Student: A loop proline sits beside a helix rich in glutamates at this site on the DUF1488 domain-containing protein from Ancylobacter. The binder is a nanobody, numbered sequentially rather than by an antibody scheme.

Target: MVLHHSAMPADDLPDSREIRFRLRGDKDLITCLVGWDVLDRLGDSEAASRADRLARFEEHRTGIEAAAMRKIDTSGAPDGVLRLKAADILQQ

Starting nanobody: EVQLVESGGGLVQAGESLRLSCAASGSIADANVAGWYRQPPGKQREGVAAITLYGYPIYAESVKGRFAISKANAKNTVYLQMNSLRPEDTAVYYCKVFKGGQSYWGQGTQVTVSS

Folding the sequences together gives this model.
Amino acid sequence: MVLHHSAMPADDLPDSREIRFRLRGDKDLITCLVGWDVLDRLGDSEAASRADRLARFEEHRTGIEAAAMRKIDTSGAPDGVLRLKAADILQQ
Amino acid sequence: EVQLVESGGGLVQAGESLRLSCAASGSIADANVAGWYRQPPGKQREGVAAITLYGYPIYAESVKGRFAISKANAKNTVYLQMNSLRPEDTAVYYCKVFKGGQSYWGQGTQVTVSS
């Protein structure tokens, strides 16, 4: 499956401590989830607020989406959901 | 390299408005994020508002409905319209642009809101 950028805004989900964003798959939107912990590592600090966390996601969005596009090729997206871990994003 | 210069700060009374401008020395049309941070006296710098490459705004809860961010790509300028100002909005306001994997910061402009 090939994923494409959707240009939809991301959502901050404090109950699960994740950011949710969407990518377009072949037939449907794929829901992608990235943890607050991954964003904190990308910024080398805890984000101070919802606004800071969302801005940090958008700063790194291209790299996060690229990681999702790589991961979908090997693991798929069962039930239309793709979860990204630190190892998926923080590579050399 | 992008240089950022803030303007429009000052001393105002509660309930009044200010408009901040951030002039960039280079293009901001392809910046992943451009926005405003503030540092209140004795507190950590905090995000106020940001606008993404796709034009979607992000706001701190404390400023939603009162502040409006925009950018004019043709002028390489980011704006923050601040309405219904409160004493707790008193801070040094900094422009930030994230572009090409790099963060660029302005030197800040003081906003003081007296009661």
């Amino acid at each position: 499956m090939v994923l494409h950028h959707s240009a939809m805004p991301a959502d901050d989900l404090p109950d699960s401590r994740e950011i949710r964003f969407r990518l377009r798959g072949d037939k449907d939107l794929i829901t992608c989830l990235v943890g607050w912990d991954v964003l904190d590592r990308l910024g080398d600090s805890e984000a101070a607020s919802r606004a800071d966390r969302l801005a940090r996601f958008e700063e790194h969005r291209t790299g996060i989406e690229a990681a999702a596009m790589r991961k979908i090729d090997t693991s798929g997206a069962p039930d239309g959901v793709l979860r990204l871990k630190a190892a998926d994003i923080l590579q050399q | 390299e992008v240089q950022l210069v803030e303007s429009g700060g000052g001393l105002v009374q509660a309930g009044e408005s200010l408009r901040l401008s951030c002039a960039a020395s280079g293009s901001i049309a392809d910046a992943n994020v451009a926005g405003w941070y503030r540092q209140p006296p004795g507190k950590q710098r905090e995000g106020v508002a940001a606008i993404t490459l796709y034009g979607y705004p992000i706001y701190a809860e404390s400023v939603k409905g009162r502040f409006a961010i925009s950018k004019a790509n043709a002028k390489n300028t980011v704006y923050l319209q601040m309405n219904s100002l409160r004493p707790e909005d008193t801070a040094v306001y900094y422009c930030k642009v994230f572009k090409g994997g790099q963060s660029y910061w302005g030197q800040g402009t003081q906003v003081t809101v007296s009661s």

How do they meet?

Tutor: Every structure and binding outcome here is a computer prediction, not a measurement. The nanobody's CDR2 loop reaches target Pro9, while its Val33 lies against target Glu58 and Glu59 and its Lys96 forms a salt bridge with Glu59.

Student: The first step changes the nanobody by p.Asn32Lys + p.Thr52Val + p.Phe98Tyr. Asn32 grazes target Glu58, Glu59 and Thr62, Thr52 rests on Glu58, and Phe98 on Glu59. What happens?

Tutor: The variant is predicted to bind better and becomes the working design. Lys32 lies against target Glu59 and hydrogen-bonds to Thr62, while Val52 and Tyr98 keep their predecessors' partners. New backbone hydrogen bonds also reach target Ser49 and Arg50. Lysine plausibly suits this acidic patch, but no single change can be credited.

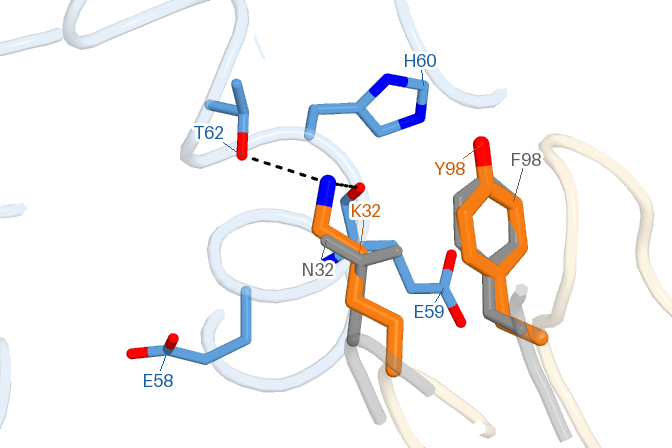
The changes p.Asn32Lys + p.Phe98Tyr, with old side chains gray, new ones orange, and target Glu58, Glu59, His60 and Thr62 blue. Only one of the repeated predictions is pictured each time, with dashes for its possible hydrogen bonds; a bond that most other predictions lack is treated as absent in the text.

Student: What about p.Tyr54Leu? In the working design, Tyr54 has no steady partner.

Tutor: That is expected to reduce affinity, so tyrosine stays. Leu54 touches target Ala7, a contact that doesn't explain the loss.

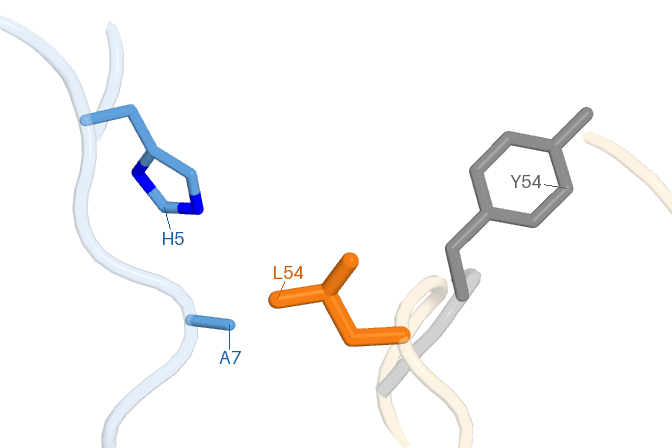
The change p.Tyr54Leu beside target His5 and Ala7.

Student: And p.Ile58Leu + p.Tyr59Phe + p.Tyr98Phe? Ile58 sits against target Ala51 and Leu54, Tyr59 has a backbone hydrogen bond to target Arg50, and Tyr98 leans on target Glu59.

Tutor: The predicted effect is negative, and none is kept. Leu58 meets target Leu54 and Ala55, both phenylalanines retain the old contacts, and binder Lys32 loses its bond to target Thr62. The different branching at 58 may shift the fit, though the two lost hydroxyls could also matter.

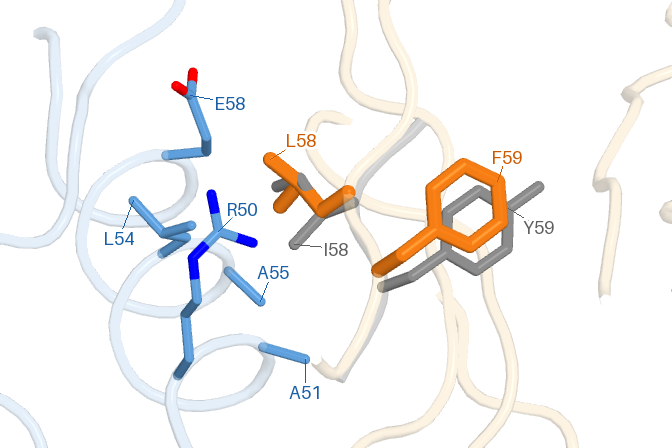
The changes p.Ile58Leu + p.Tyr59Phe near target Arg50, Ala51, Leu54 and Ala55.

Student: Binder Gly100, in CDR3, makes no lasting contact. What does p.Gly100Gln do?

Tutor: Predicted binding is about the same, and glycine remains. The glutamine finds no partner either, probably being too far from the target.

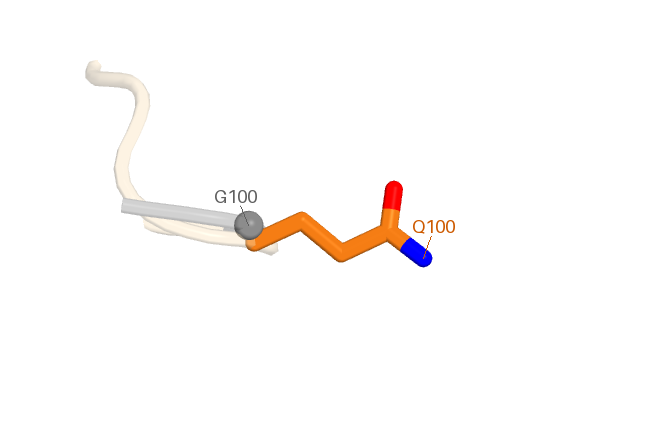
The change p.Gly100Gln, with no target residue near enough to draw.

Student: Next is p.Ala50Ser + p.Val52Trp + p.Tyr56Phe, all in CDR2. Ala50 brushes target Ala55 and Val52 touches target Glu58. Tyr56 lies on target Pro9 and hydrogen-bonds to Glu58 and the backbone of Ala10.

Tutor: Together they are predicted to destabilize the complex severely, and all are dropped. No reliable arrangement of the two proteins emerges, so there are no new contacts to read. Tryptophan may be too bulky for position 52, but this step doesn't isolate it.

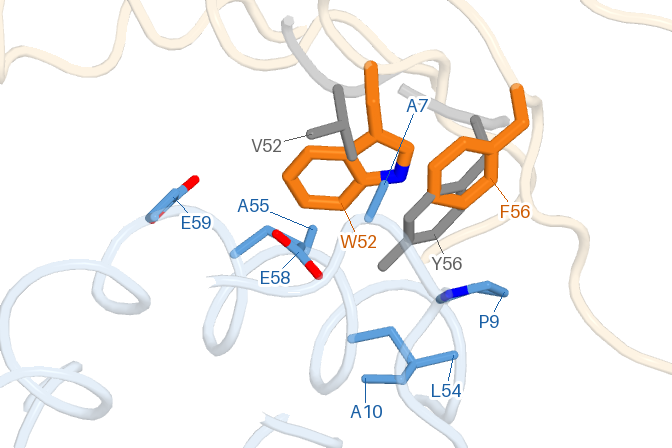
The changes p.Val52Trp + p.Tyr56Phe among target Pro9, Ala10, Ala55 and Glu58.

Student: How about p.Ile58Met + p.Tyr59Phe + p.Tyr98Phe? The target partners are again Ala51 and Leu54 for Ile58, Arg50 for Tyr59, and Glu59 for Tyr98.

Tutor: This variant is predicted to bind worse, so the working design stands. Met58 stretches across target Leu54, Ala55 and Glu58, and the other two positions hold their contacts. The stiffer isoleucine may fit this helix better, but both of its replacements come with the same two phenylalanines, leaving the cause open.

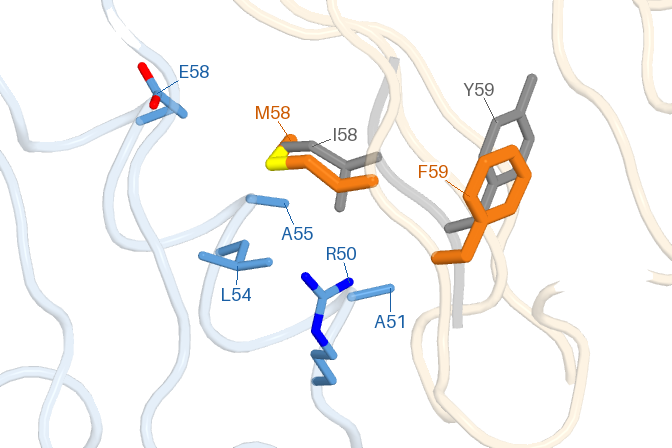
The changes p.Ile58Met + p.Tyr59Phe near target Arg50, Leu54, Ala55 and Glu58.

Student: Then p.Val52Thr restores the original residue where valine touches target Glu58. Does it matter?

Tutor: The predicted effect is neutral, and valine is retained. Threonine touches Glu58 too. The two have nearly the same shape, so size seems to count for more than polarity here, and the first step's gain probably comes from its other changes.

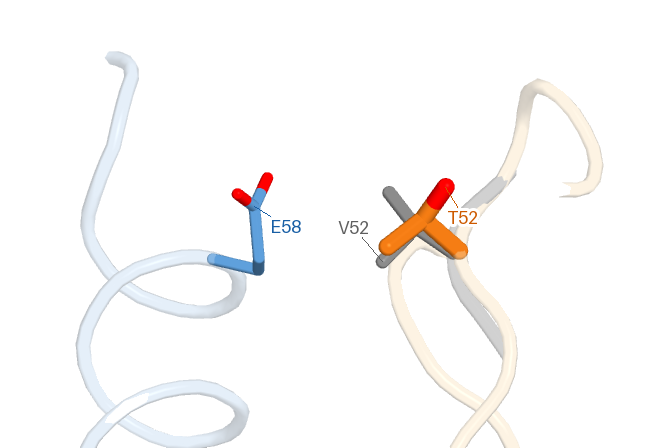
The change p.Val52Thr against target Glu58.

Student: In CDR1, Val33 rests against target Glu58 and Glu59. What follows from p.Val33Tyr?

Tutor: It is expected to reduce affinity sharply and is discarded. The model cannot place the nanobody with confidence. Valine already reaches the helix, so an aromatic ring likely has no room.

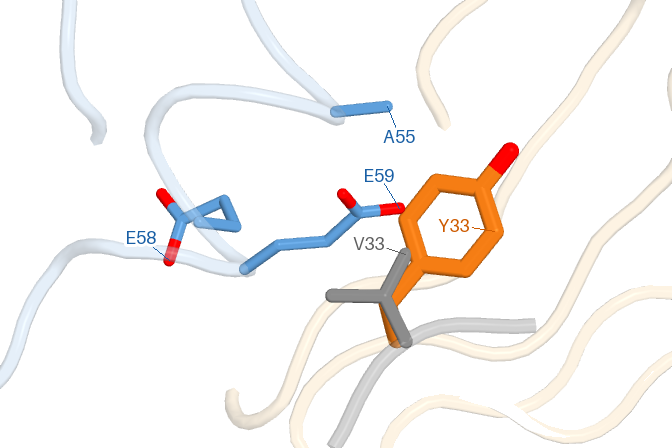
The change p.Val33Tyr by target Ala55, Glu58 and Glu59.

Student: What of p.Tyr56Phe alone? Tyr56 has its ring on target Pro9 and its hydrogen bonds to Ala10 and Glu58.

Tutor: Expected affinity hardly moves, and tyrosine stays. Phe56 keeps the Pro9 contact without those bonds, while binder Tyr54 picks up target His5 and Ala7. The hydroxyl appears dispensable, which points to position 50 or 52 for the earlier large loss that included this change.

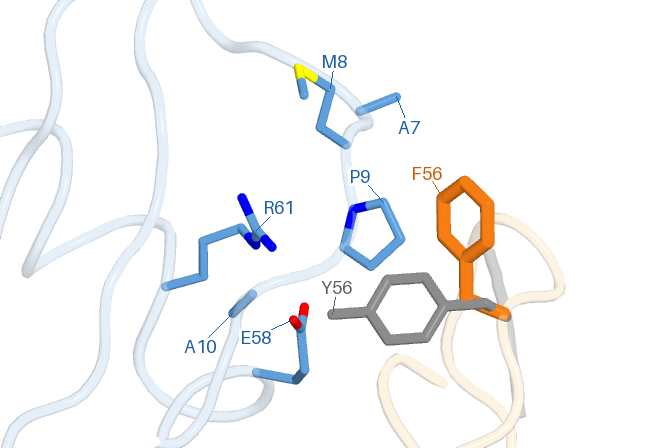
The change p.Tyr56Phe with target Pro9, Ala10 and Glu58.

Student: And p.Ala50Lys, where alanine only skims target Ala55?

Tutor: The predicted effect is strongly negative, so alanine remains. No dependable complex is modelled. Although the target has acidic residues nearby, a long, charged side chain probably cannot fit this close to its helix.

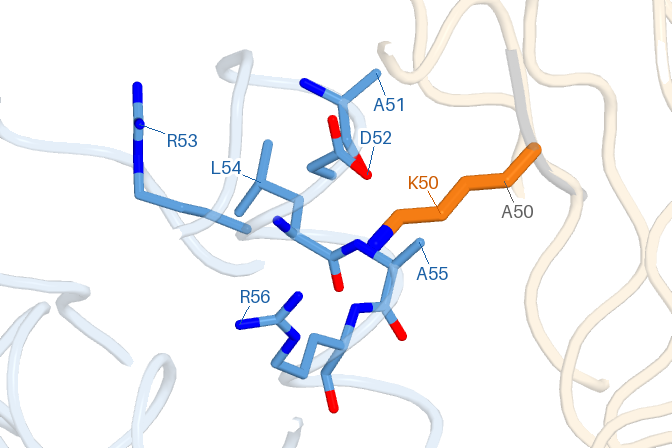
The change p.Ala50Lys laid onto the earlier design's pose, near target Asp52, Leu54 and Ala55.

Student: Binder Gly55, in CDR2, has no regular contact with the target. How does p.Gly55Asp fare?

Tutor: It is predicted to stabilize the complex and joins the working design. Asp55 has no steady partner either, but contacts shift elsewhere. Binder Tyr54 hydrogen-bonds to target His5, and binder Val33 trades target Glu58 for Ala55. Binder Lys32 loses its bond to target Thr62, and binder Tyr37 leaves target Asp52. Replacing a flexible glycine may steady the loop, though the contacts don't establish that.

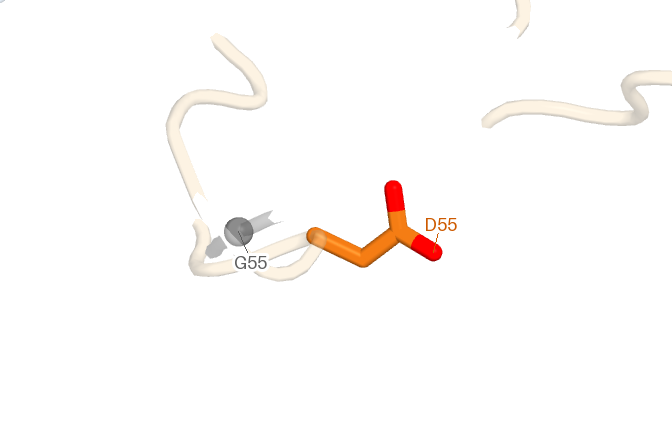
The change p.Gly55Asp, with no target residue close enough to show.

Student: What about p.Tyr56Gly, with Tyr56 lying on target Pro9?

Tutor: That design is predicted to bind far worse and is set aside. Gly56 holds no contact, binder Tyr54 loses target His5, and binder Asp55 comes near the like-charged target Glu58. Aromatic rings stack well on proline, so losing the ring is the likely cost, perhaps compounded by a looser loop.

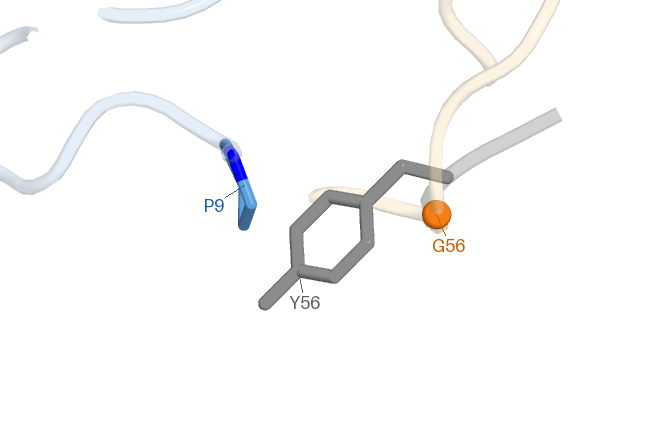
The change p.Tyr56Gly opposite target Pro9.

Student: Now p.Gly100Gln comes up with Asp55 in place. Gly100 still has no steady partner.

Tutor: Again no real difference is predicted, and the change isn't kept. Gln100 likewise seems to lie outside the interface.

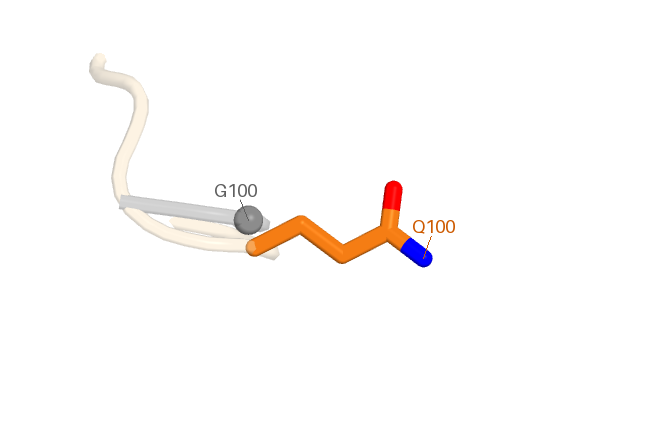
The change p.Gly100Gln, with no target residue in drawing range.

Student: And p.Tyr54Leu on this working design? Tyr54 now hydrogen-bonds to target His5 and nestles against both His5 and Ala7.

Tutor: Here it is expected to enhance affinity, and it is carried forward. Leu54 has no steady contact itself, but binder Leu53 settles onto target Ala7 and Pro9, and binder Lys32 regains its bond to target Thr62. The same change is unfavorable with Gly55, so Asp55 may alter how the loop accommodates leucine. A change's effect can depend on its neighbors.

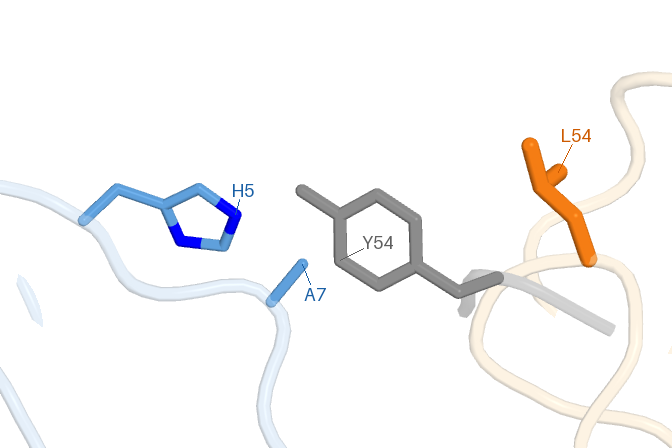
The change p.Tyr54Leu near target His5 and Ala7.

Student: What does p.Tyr98Phe do by itself, where Tyr98 leans on target Glu59?

Tutor: It leaves predicted binding essentially level, so tyrosine stays. Phe98 touches the same glutamate, suggesting that the ring suffices. That hints at Lys32 as the source of the first step's gain, although the background has changed since.

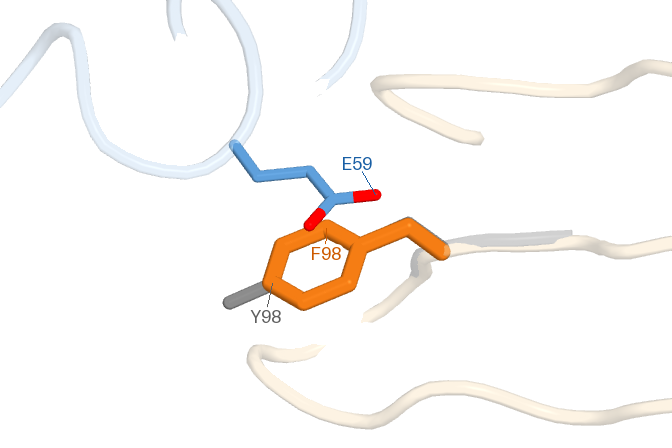
The change p.Tyr98Phe against target Glu59.

Student: Consider p.Lys32Arg + p.Ile58Leu + p.Tyr98Leu. Lys32 bonds to target Thr62, Ile58 now sits on target Leu54 and Ala55, and Tyr98 on target Glu59.

Tutor: A large drop in affinity is predicted, and the working design is unchanged. The variant has no trustworthy placement on the target. Three contact points change shape at once, and any of them could be responsible.

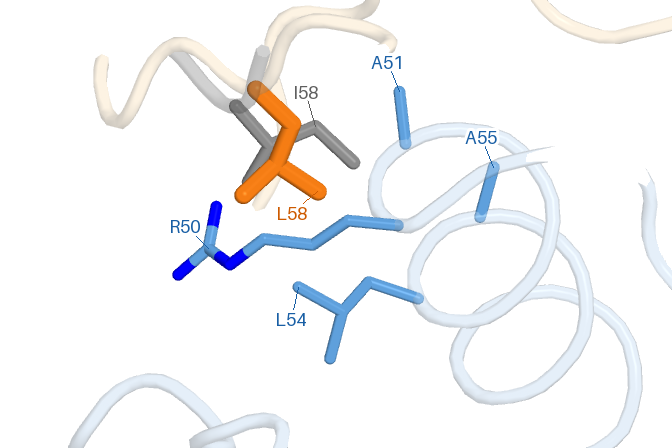
The change p.Ile58Leu beside target Arg50, Ala51, Leu54 and Ala55.

Student: And p.Tyr56Met, replacing the ring on target Pro9 with a hydrophobic chain?

Tutor: It is predicted to destabilize the complex greatly and isn't adopted. Met56 makes no stable contact, and binder Leu53 loses target Pro9 and Glu58. Since phenylalanine is tolerated while glycine and methionine are not, this position seems to need a flat aromatic face.

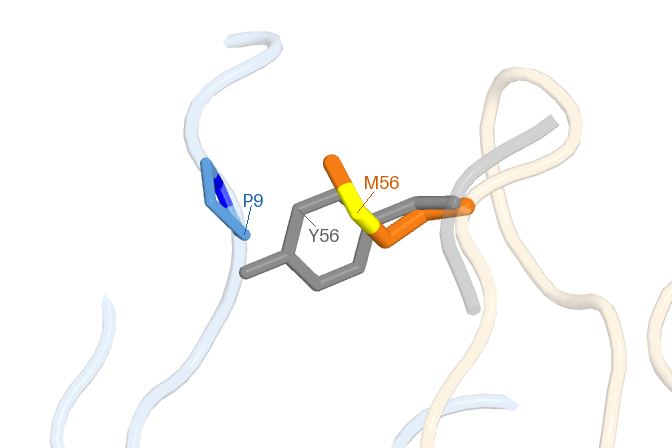
The change p.Tyr56Met next to target Pro9.

Student: Which design is best overall?

Tutor: The one carrying p.Asn32Lys + p.Thr52Val + p.Tyr54Leu + p.Gly55Asp + p.Phe98Tyr. It is predicted to bind far better than the start, with a confidently modelled interface.

Final nanobody: EVQLVESGGGLVQAGESLRLSCAASGSIADAKVAGWYRQPPGKQREGVAAIVLLDYPIYAESVKGRFAISKANAKNTVYLQMNSLRPEDTAVYYCKVYKGGQSYWGQGTQVTVSS

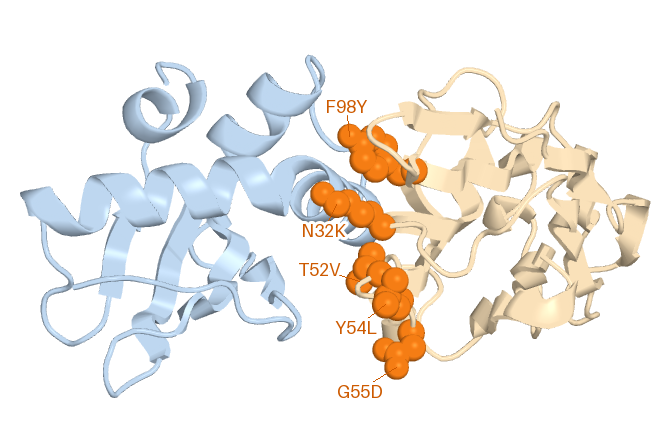
The whole final complex, with the target pale blue, the binder pale orange, and side chains that differ from the start as orange spheres.

Student: So what does this target want from a binder?

Tutor: At the target's Pro9 loop, the predictions favor an aromatic ring at binder position 56, with Leu53 alongside. They also favor Asp55, and Leu54 once Asp55 is present, though neither steadily touches the target.

Along the acidic helix, they favor compact binder residues: Val33, Ala50, and valine or threonine at 52. Binder Lys32 bonds to target Thr62, while binder Lys96 and either tyrosine or phenylalanine at 98 meet target Glu59. Binder Ile58 covers target Leu54 and Ala55, and binder Gly47 and Tyr59 supply backbone hydrogen bonds to target Ser49, Asp52 and Arg50.

The predictions argue against bulk at binder positions 33 and 50, and probably 52, against the combinations that replace Ile58, and against giving up the ring at 56.